The target was a DUF4911 domain-containing protein from a Thermoproteota archaeon. Its binding site lay across several strands and neighboring loops, where hydrophobic side chains sat beside charged ones. The binder was a nanobody, numbered here sequentially rather than by an antibody scheme. All structures and effects on binding were computed, not measured in a laboratory.

Target sequence: MSKRSSFVFPWMREKLYREIRDLGLYVRMHGYEYLIADDRRIVALLFLEPWIDKAELRVLVPEGELVEKVLSKIRLLDQHLNVEVIYLPPIEAT

Starting nanobody: QVQLQESGGGLVQAGGSLRLSCAASGSISSRDLMGWYRQAPGKQREFVAISFSVLTFPAGSVKGRFTISRDNAKNTVYLQMNSLEPEDTAVYYCNVLTKTGNYWGQGTQVTVSA

Predicted starting complex, target first:
Amino acid sequence: MSKRSSFVFPWMREKLYREIRDLGLYVRMHGYEYLIADDRRIVALLFLEPWIDKAELRVLVPEGELVEKVLSKIRLLDQHLNVEVIYLPPIEAT
Amino acid sequence: QVQLQESGGGLVQAGGSLRLSCAASGSISSRDLMGWYRQAPGKQREFVAISFSVLTFPAGSVKGRFTISRDNAKNTVYLQMNSLEPEDTAVYYCNVLTKTGNYWGQGTQVTVSA
């Protein structure tokens, strides 16, 4: 029996959307993809690959505390999901 | 290694429209960010609109007036700018953010006359 993430289900992906938004973040969601932002900047991009029990979190900000809060929400809904965290090169400020 | 070429800037009267294009060369994935930033003289560069995959995110100041779109087959991102205002006058920069690199175009001037 293949192991699959809870996020194969749309209602679990919607619940994740709400949990991340409840951190006070702006979130856009489509299918398996999330854009996560705050008041002024994009914080992270999340790509769920639930059929292979994986996700990729691309982080655009240096603040590790915010990243850990997002990871905690993911783990709340699926404790065993393999999340690869990738810190992207910084977007230049003026 | 990504090289970006913007086009479509120019002079337009208030209320007019322009369409910016940014063609990218090199390896770009649908998960890579492509987008537009702008910088007016004496101001900081600011976010205008970003696209990845099928998601878009316009800045609040341009929401409803500017639309970003992306053609992954051509590695090209577009910015349709409608209802232009003098406050939109700036150099507009194309940006691509991959897992390993942050790439900017040279910029294209947009000037909106009253």
């Amino acid at each position: 029996m293949s192991k699959r993430s809870s996020f194969v289900f749309p209602w679990m992906r919607e619940k994740l959307y709400r949990e991340i938004r409840d951190l006070g973040l702006y979130v856009r969601m489509h299918g398996y993809e999330y854009l996560i932002a705050d008041d002024r900047r994009i914080v992270a991009l999340l790509f769920l690959e639930p059929w292979i029990d994986k996700a990729e979190l691309r982080v655009l900000v240096p603040e590790g505390e915010l990243v850990e809060k997002v990871l905690s929400k993911i783990r709340l809904l699926d404790q065993h999901l393999n999340v690869e965290v990738i810190y992207l090169p910084p977007i230049e400020a003026t | 290694q990504v090289q970006l070429q913007e086009s479509g800037g120019g002079l337009v009267q208030a209320g007019g429209s322009l369409r910016l294009s940014c063609a990218a060369s090199g390896s770009i994935s649908s998960r890579d960010l492509m987008g537009w930033y702008r910088q007016a003289p004496g101001k900081q560069r600011e976010f205008v609109a970003i696209s990845f995959s099928v998601l878009t995110f316009p800045a609040g100041s341009v929401k409803g007036r500017f639309t970003i779109s992306r053609d992954n087959a051509k590695n090209t991102v577009y910015l349709q700018m409608n209802s232009l205002e003098p406050e939109d006058t700036a150099v507009y920069y194309c940006n691509v953010l991959t897992k390993t690199g942050n790439y900017w175009g040279q910029g294209t001037q947009v000037t909106v006359s009253a």

In the starting model, the nanobody's CDR1 loop met the target's Glu49, Glu56 and Arg58, along with nearby hydrophobic residues. CDR2 covered a patch including target Arg28, His30, Leu35 and Ile42, while CDR3 and the framework lay against the target's C-terminal stretch around Ile91. Each candidate carried one mutation and was compared with the working design, the best found up to that point.

The first candidate had valine in place of Leu33 in CDR1, a mutation predicted to loosen binding. Leucine had touched target Leu45 and Leu60, but the shorter valine reached only Leu45. Binder Arg31 also lost its salt bridge to target Glu56, which binder Lys99 took up. Valine probably filled this hydrophobic space less well.

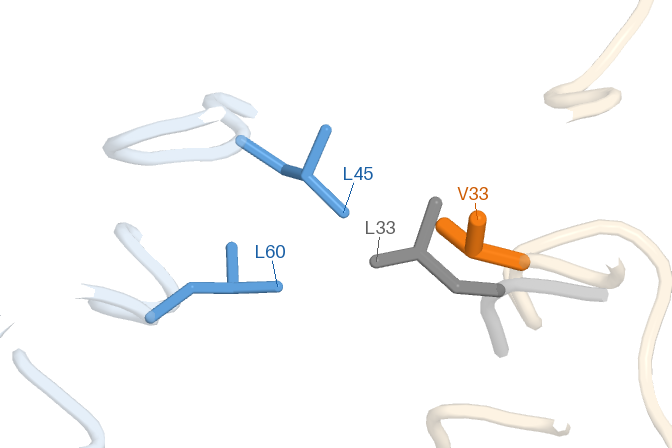
Valine (orange) in place of Leu33 (gray), with target Leu45 and Leu60 in blue. Each close-up shows one of several predicted models, with close polar atoms joined by dashes; the discussion ignores those that don't recur across predictions.

The variant with aspartate in place of Gly101 in CDR3 was predicted to bind better, and it became the working design. Both residues only grazed target Pro89, although binder Leu55 gained a contact with target Leu35. The local contacts did not explain the gain.

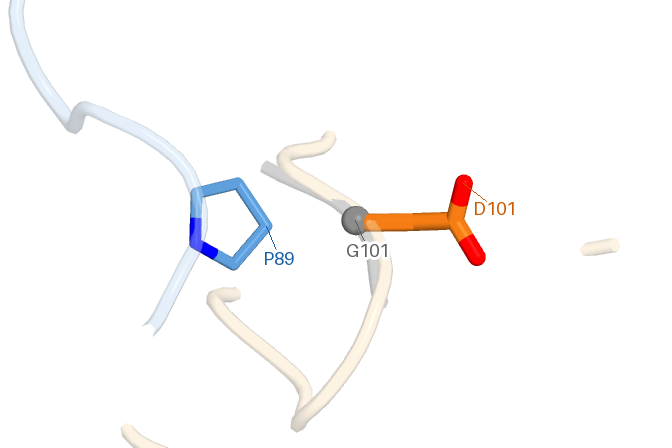
Aspartate in place of Gly101, with target Pro89.

With alanine in place of Val54 in CDR2, the nanobody was expected to keep about the same affinity, and valine was retained. Either side chain rested against target His30, so valine's extra methyl groups apparently added little.

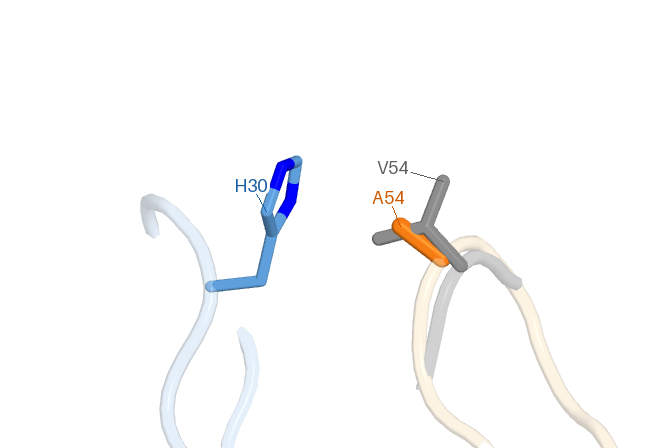
Alanine in place of Val54, with target His30.

The predicted affinity conferred by alanine in place of Arg31 in CDR1 trailed that of the working design. Arginine had formed salt bridges with target Glu49 and Glu56, despite lying against the like-charged target Arg58. Alanine kept the contact with target Phe47 and a backbone hydrogen bond to Arg58, but could not pair with the glutamates. Binder Asp32 also lost its salt bridge to Arg58, suggesting that the charged pairs supported one another.

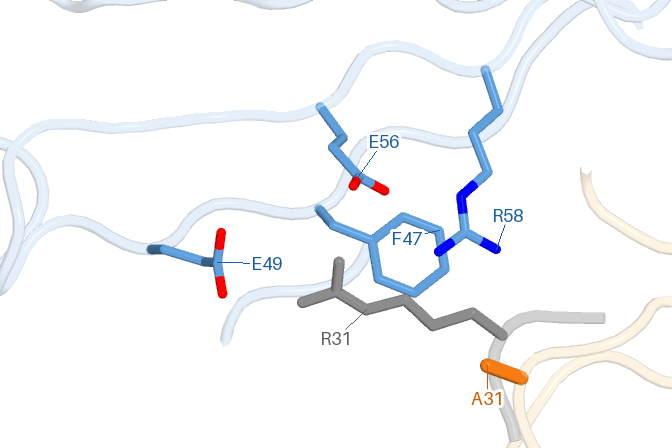
Alanine in place of Arg31, with target Phe47, Glu49, Glu56 and Arg58.

Isoleucine in place of Thr98 in CDR3 greatly destabilized the modelled complex. Threonine had only brushed target Leu88 and Pro89, and isoleucine made no consistent contact. Yet binder Arg31 lost its salt bridges to target Glu49 and Glu56 and paired with target Glu33 instead. The larger, nonpolar residue may have disturbed CDR3 and shifted how the nanobody sat.

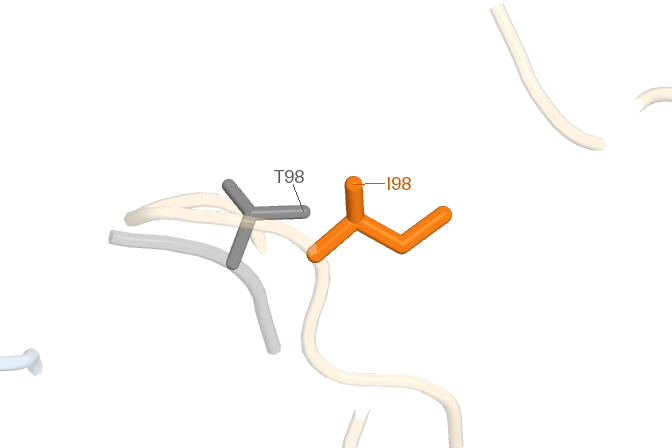
Isoleucine in place of Thr98, with no target residue near enough to show.

Engineered into the working design, lysine in place of Leu33 loosened predicted binding. Lysine still reached target Leu60 but gave up target Leu45, and it brought a charge into hydrophobic surroundings. Like valine, it covered only part of the surface that leucine had spanned.

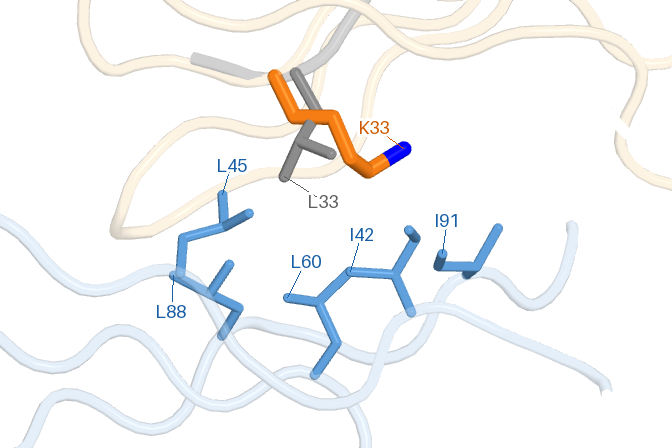
Lysine in place of Leu33, with target Ile42, Leu45, Leu60, Leu88 and Ile91.

The variant with glutamate in place of Arg31 bound worse in the prediction. Glutamate formed a salt bridge with target Arg58, but binder Asp32 lost its own, and the pairings with target Glu49 and Glu56 disappeared. The new carboxylate also lay near the like-charged target Glu33. Reversing the charge evidently cost more than it recovered.

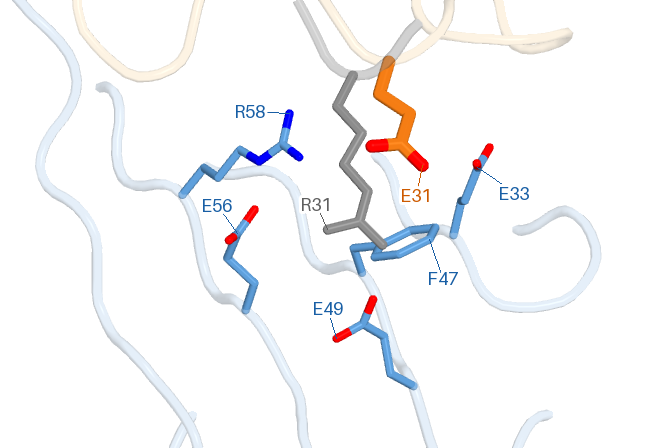
Glutamate in place of Arg31, with target Glu33, Phe47, Glu49, Glu56 and Arg58.

A candidate with asparagine in place of Asp101 was expected to roughly match the working design in affinity, and aspartate stayed. The neutral amide skimmed target Pro89 just as the acid had. Negative charge was therefore unlikely to account for the earlier gain over glycine.

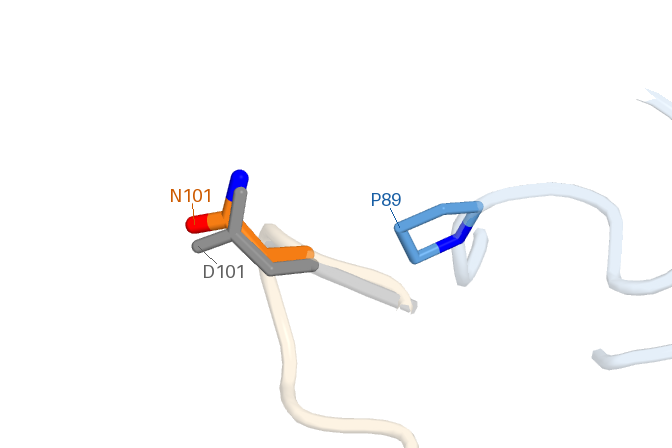
Asparagine in place of Asp101, with target Pro89.

With leucine in place of Asp32 in CDR1, computed affinity fell below that of the working design. The salt bridge to target Arg58 vanished, and leucine found no lasting partner. Binder Arg31 also lost its bridge to target Glu56 and its packing against Arg58. Aspartate may have helped the two arginines lie together by offsetting their charge.

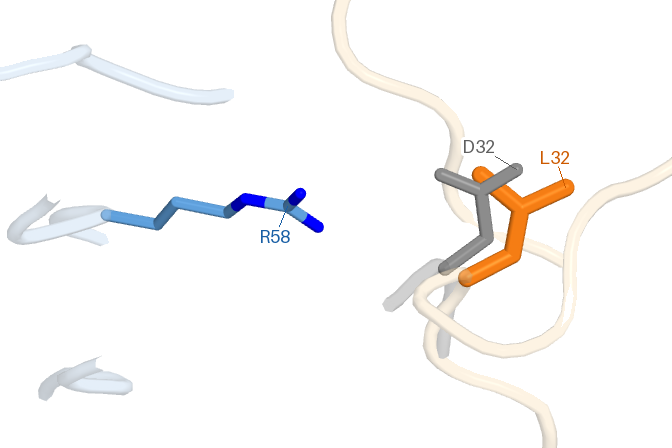
Leucine in place of Asp32, with target Arg58.

Tyrosine in place of Leu97 in CDR3 was predicted to destabilize the complex severely. It kept leucine's contacts with target Leu60, Leu88, Pro89 and Ile91, and even added a hydrogen bond to the Pro89 backbone. Across the interface, however, binder Leu55 lost touch with target Tyr34 and Leu35. The bulky ring may have displaced the nanobody, a cost that its own contacts did not reveal.

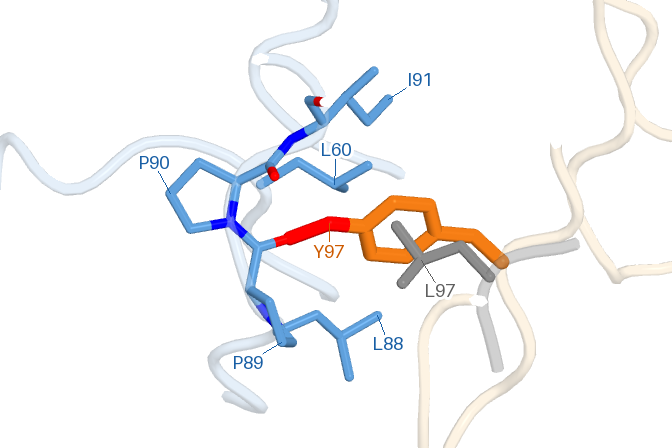
Tyrosine in place of Leu97, with target Leu60, Leu88, Pro89, Pro90 and Ile91.

Introducing glutamate in place of Val54 roughly preserved predicted binding, and the working design stood. Glutamate lay against target His30, as valine and alanine had. Such indifference to size and charge suggested a partly exposed position.

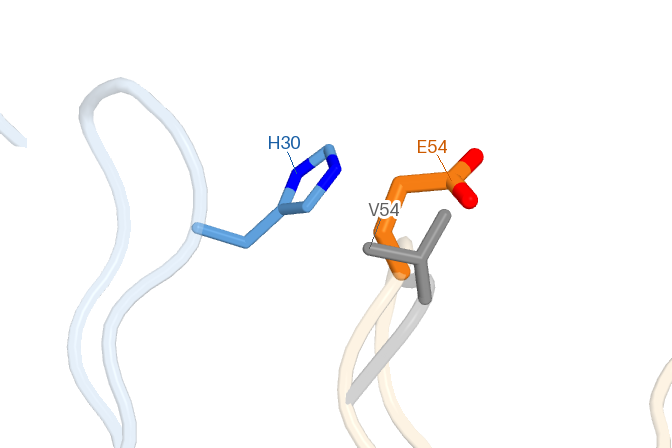
Glutamate in place of Val54, with target His30.

The variant with leucine in place of Ile50 in CDR2 was modelled as binding about as well, and it was not carried forward. Both isomers contacted target Ile42, so the branching of this hydrophobic side chain seemed to matter little.

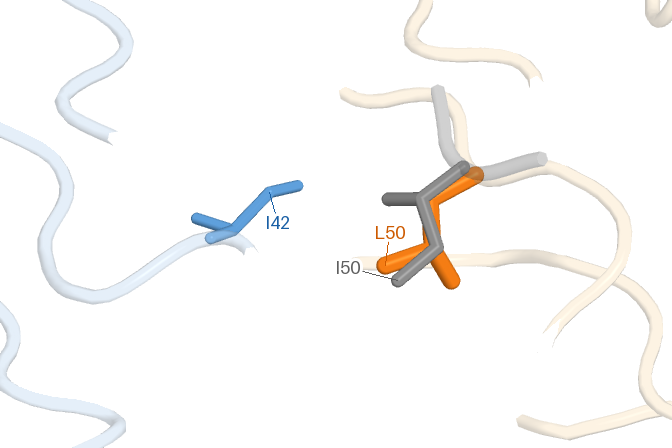
Leucine in place of Ile50, with target Ile42.

With leucine in place of Arg31, the nanobody was expected to lose affinity. Leucine kept the contact with target Phe47 and the backbone hydrogen bond to target Arg58, but hydrophobic bulk did not replace the salt bridges to target Glu49 and Glu56. As with alanine and glutamate, the bridge from binder Asp32 to Arg58 broke too. Together, these mutations pointed to a need for arginine's reach and positive charge.

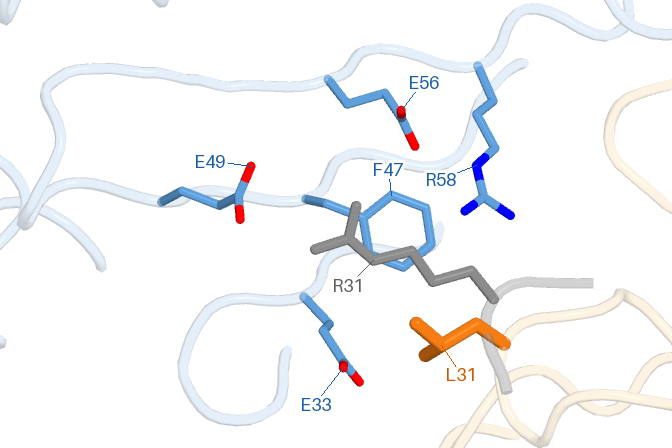
Leucine in place of Arg31, with target Glu33, Phe47, Glu49, Glu56 and Arg58.

The predicted affinity conferred by phenylalanine in place of Leu55 in CDR2 exceeded that of the working design, and this candidate took over. The ring retained leucine's contacts with target Arg28, His30, Glu33, Tyr34 and Leu35 and extended to target Met29. Its broad face probably covered this patch more fully, although binder Leu97 lost contact with target Leu60.

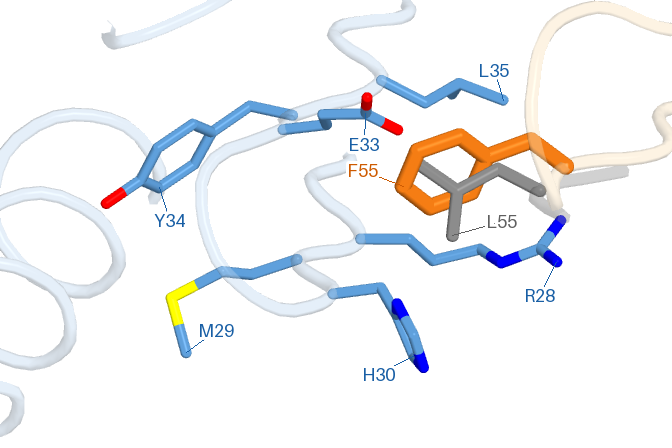
Phenylalanine in place of Leu55, with target Arg28, Met29, His30, Glu33, Tyr34 and Leu35.

Valine in place of Phe52 in CDR2 stabilized the modelled complex and was added to the working design. Phenylalanine had touched target Leu35, Leu45 and Phe47, whereas valine touched only Leu45. The contacts alone did not explain the improvement. A smaller residue may have relieved crowding near binder Phe55, but it was never tested without that mutation.

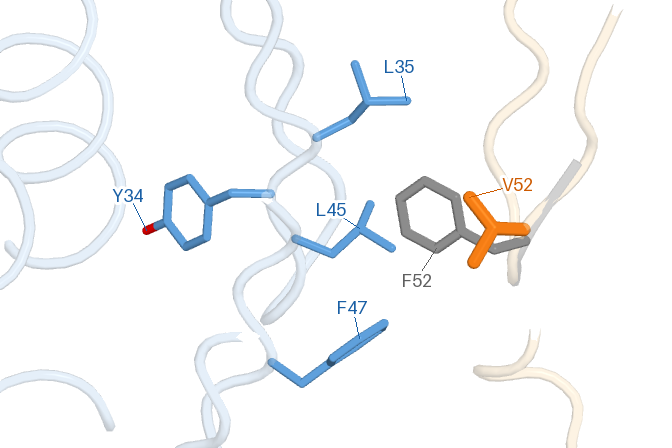
Valine in place of Phe52, with target Tyr34, Leu35, Leu45 and Phe47.

Placed in the working design, serine in place of Thr98 left predicted binding about the same, and threonine was kept. Serine made the same glancing contact with target Leu88 and Pro89. Set beside the isoleucine result, this suggested a preference for a small side chain bearing a hydroxyl.

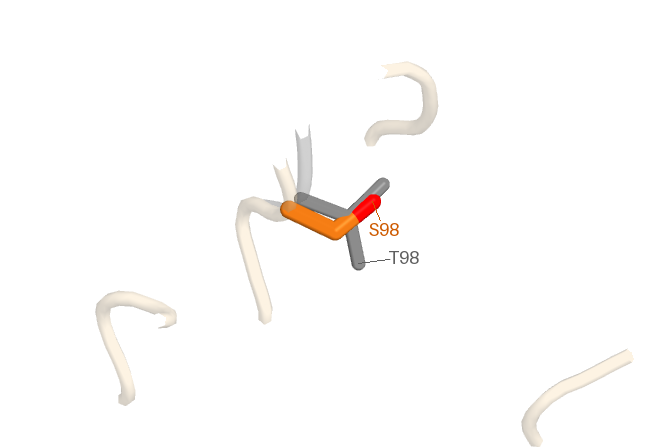
Serine in place of Thr98, with no target residue near enough to show.

The variant with serine in place of Asp101 was predicted to bind about as well, and it was not adopted. Serine likewise stayed at the fringe of target Pro89, although binder Tyr37 and Arg45 lost contact with target Ala93. Since aspartate, asparagine and serine behaved alike, the earlier benefit may have come from replacing a flexible glycine.

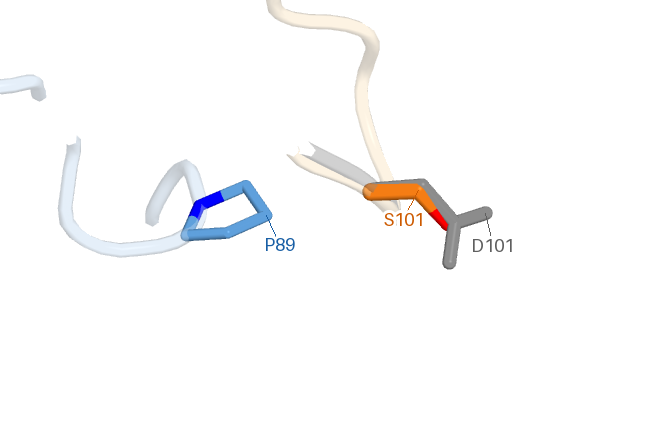
Serine in place of Asp101, with target Pro89.

A candidate with proline in place of Ile50 was expected to lose much of its affinity. Proline still met target Ile42, but binder Phe57 lost target Leu35, and binder Tyr37 and Arg45 lost target Ala93. Unlike leucine, proline restricts the backbone and lacks an amide hydrogen, so it may have distorted the base of CDR2.

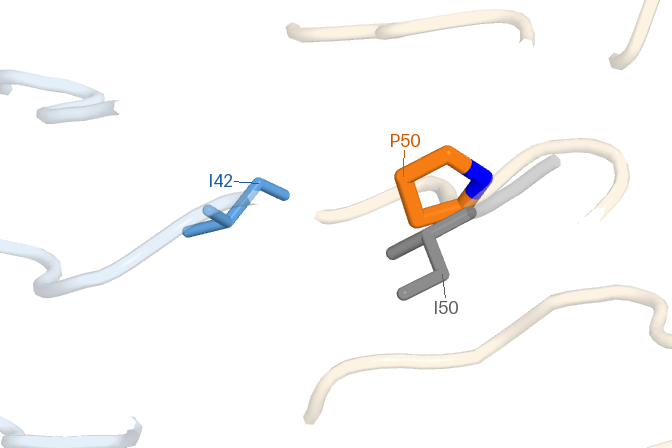
Proline in place of Ile50, with target Ile42.

The best design overall carried aspartate in place of Gly101, phenylalanine in place of Leu55 and valine in place of Phe52. It was predicted to bind far better than the starting nanobody, and its interface was modelled with confidence.

Final nanobody: QVQLQESGGGLVQAGGSLRLSCAASGSISSRDLMGWYRQAPGKQREFVAISVSVFTFPAGSVKGRFTISRDNAKNTVYLQMNSLEPEDTAVYYCNVLTKTDNYWGQGTQVTVSA

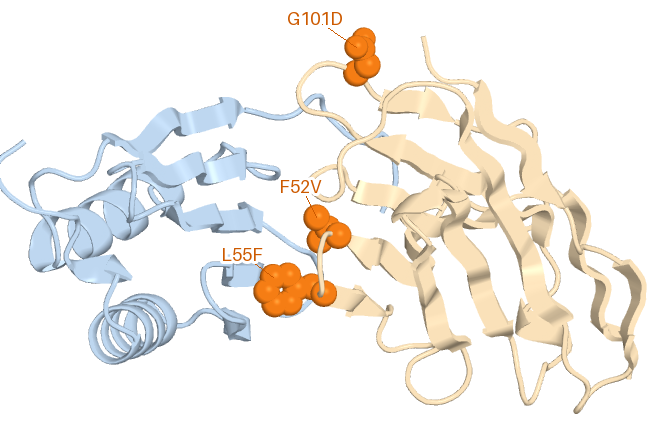
The final complex, with the target in pale blue, the nanobody in pale orange and the mutated side chains as orange spheres.

Against this target, the predictions favored complementary charges in CDR1: binder Arg31 for target Glu49 and Glu56, and binder Asp32 for target Arg58. Around them they favored hydrophobic side chains of suitable size. These were leucine at binder position 33 against target Leu45, leucine at 97 against target Leu88, Pro89 and Ile91, and isoleucine or leucine at 50 against target Ile42. An aromatic ring suited position 55, over target Arg28 through Leu35, and with that ring present the smaller valine suited position 52. Binder Phe57, Tyr37 and Trp104 also made hydrophobic contacts but were never varied.

Binder position 54 accepted varied side chains, position 101 did better with a small polar residue than with glycine, and position 98 suited threonine or serine. The predictions disfavored removing either CDR1 charge and shortening or charging residue 33. Most of all, they disfavored proline at 50, tyrosine at 97 and isoleucine at 98, each of which was accompanied by lost contacts elsewhere in the interface.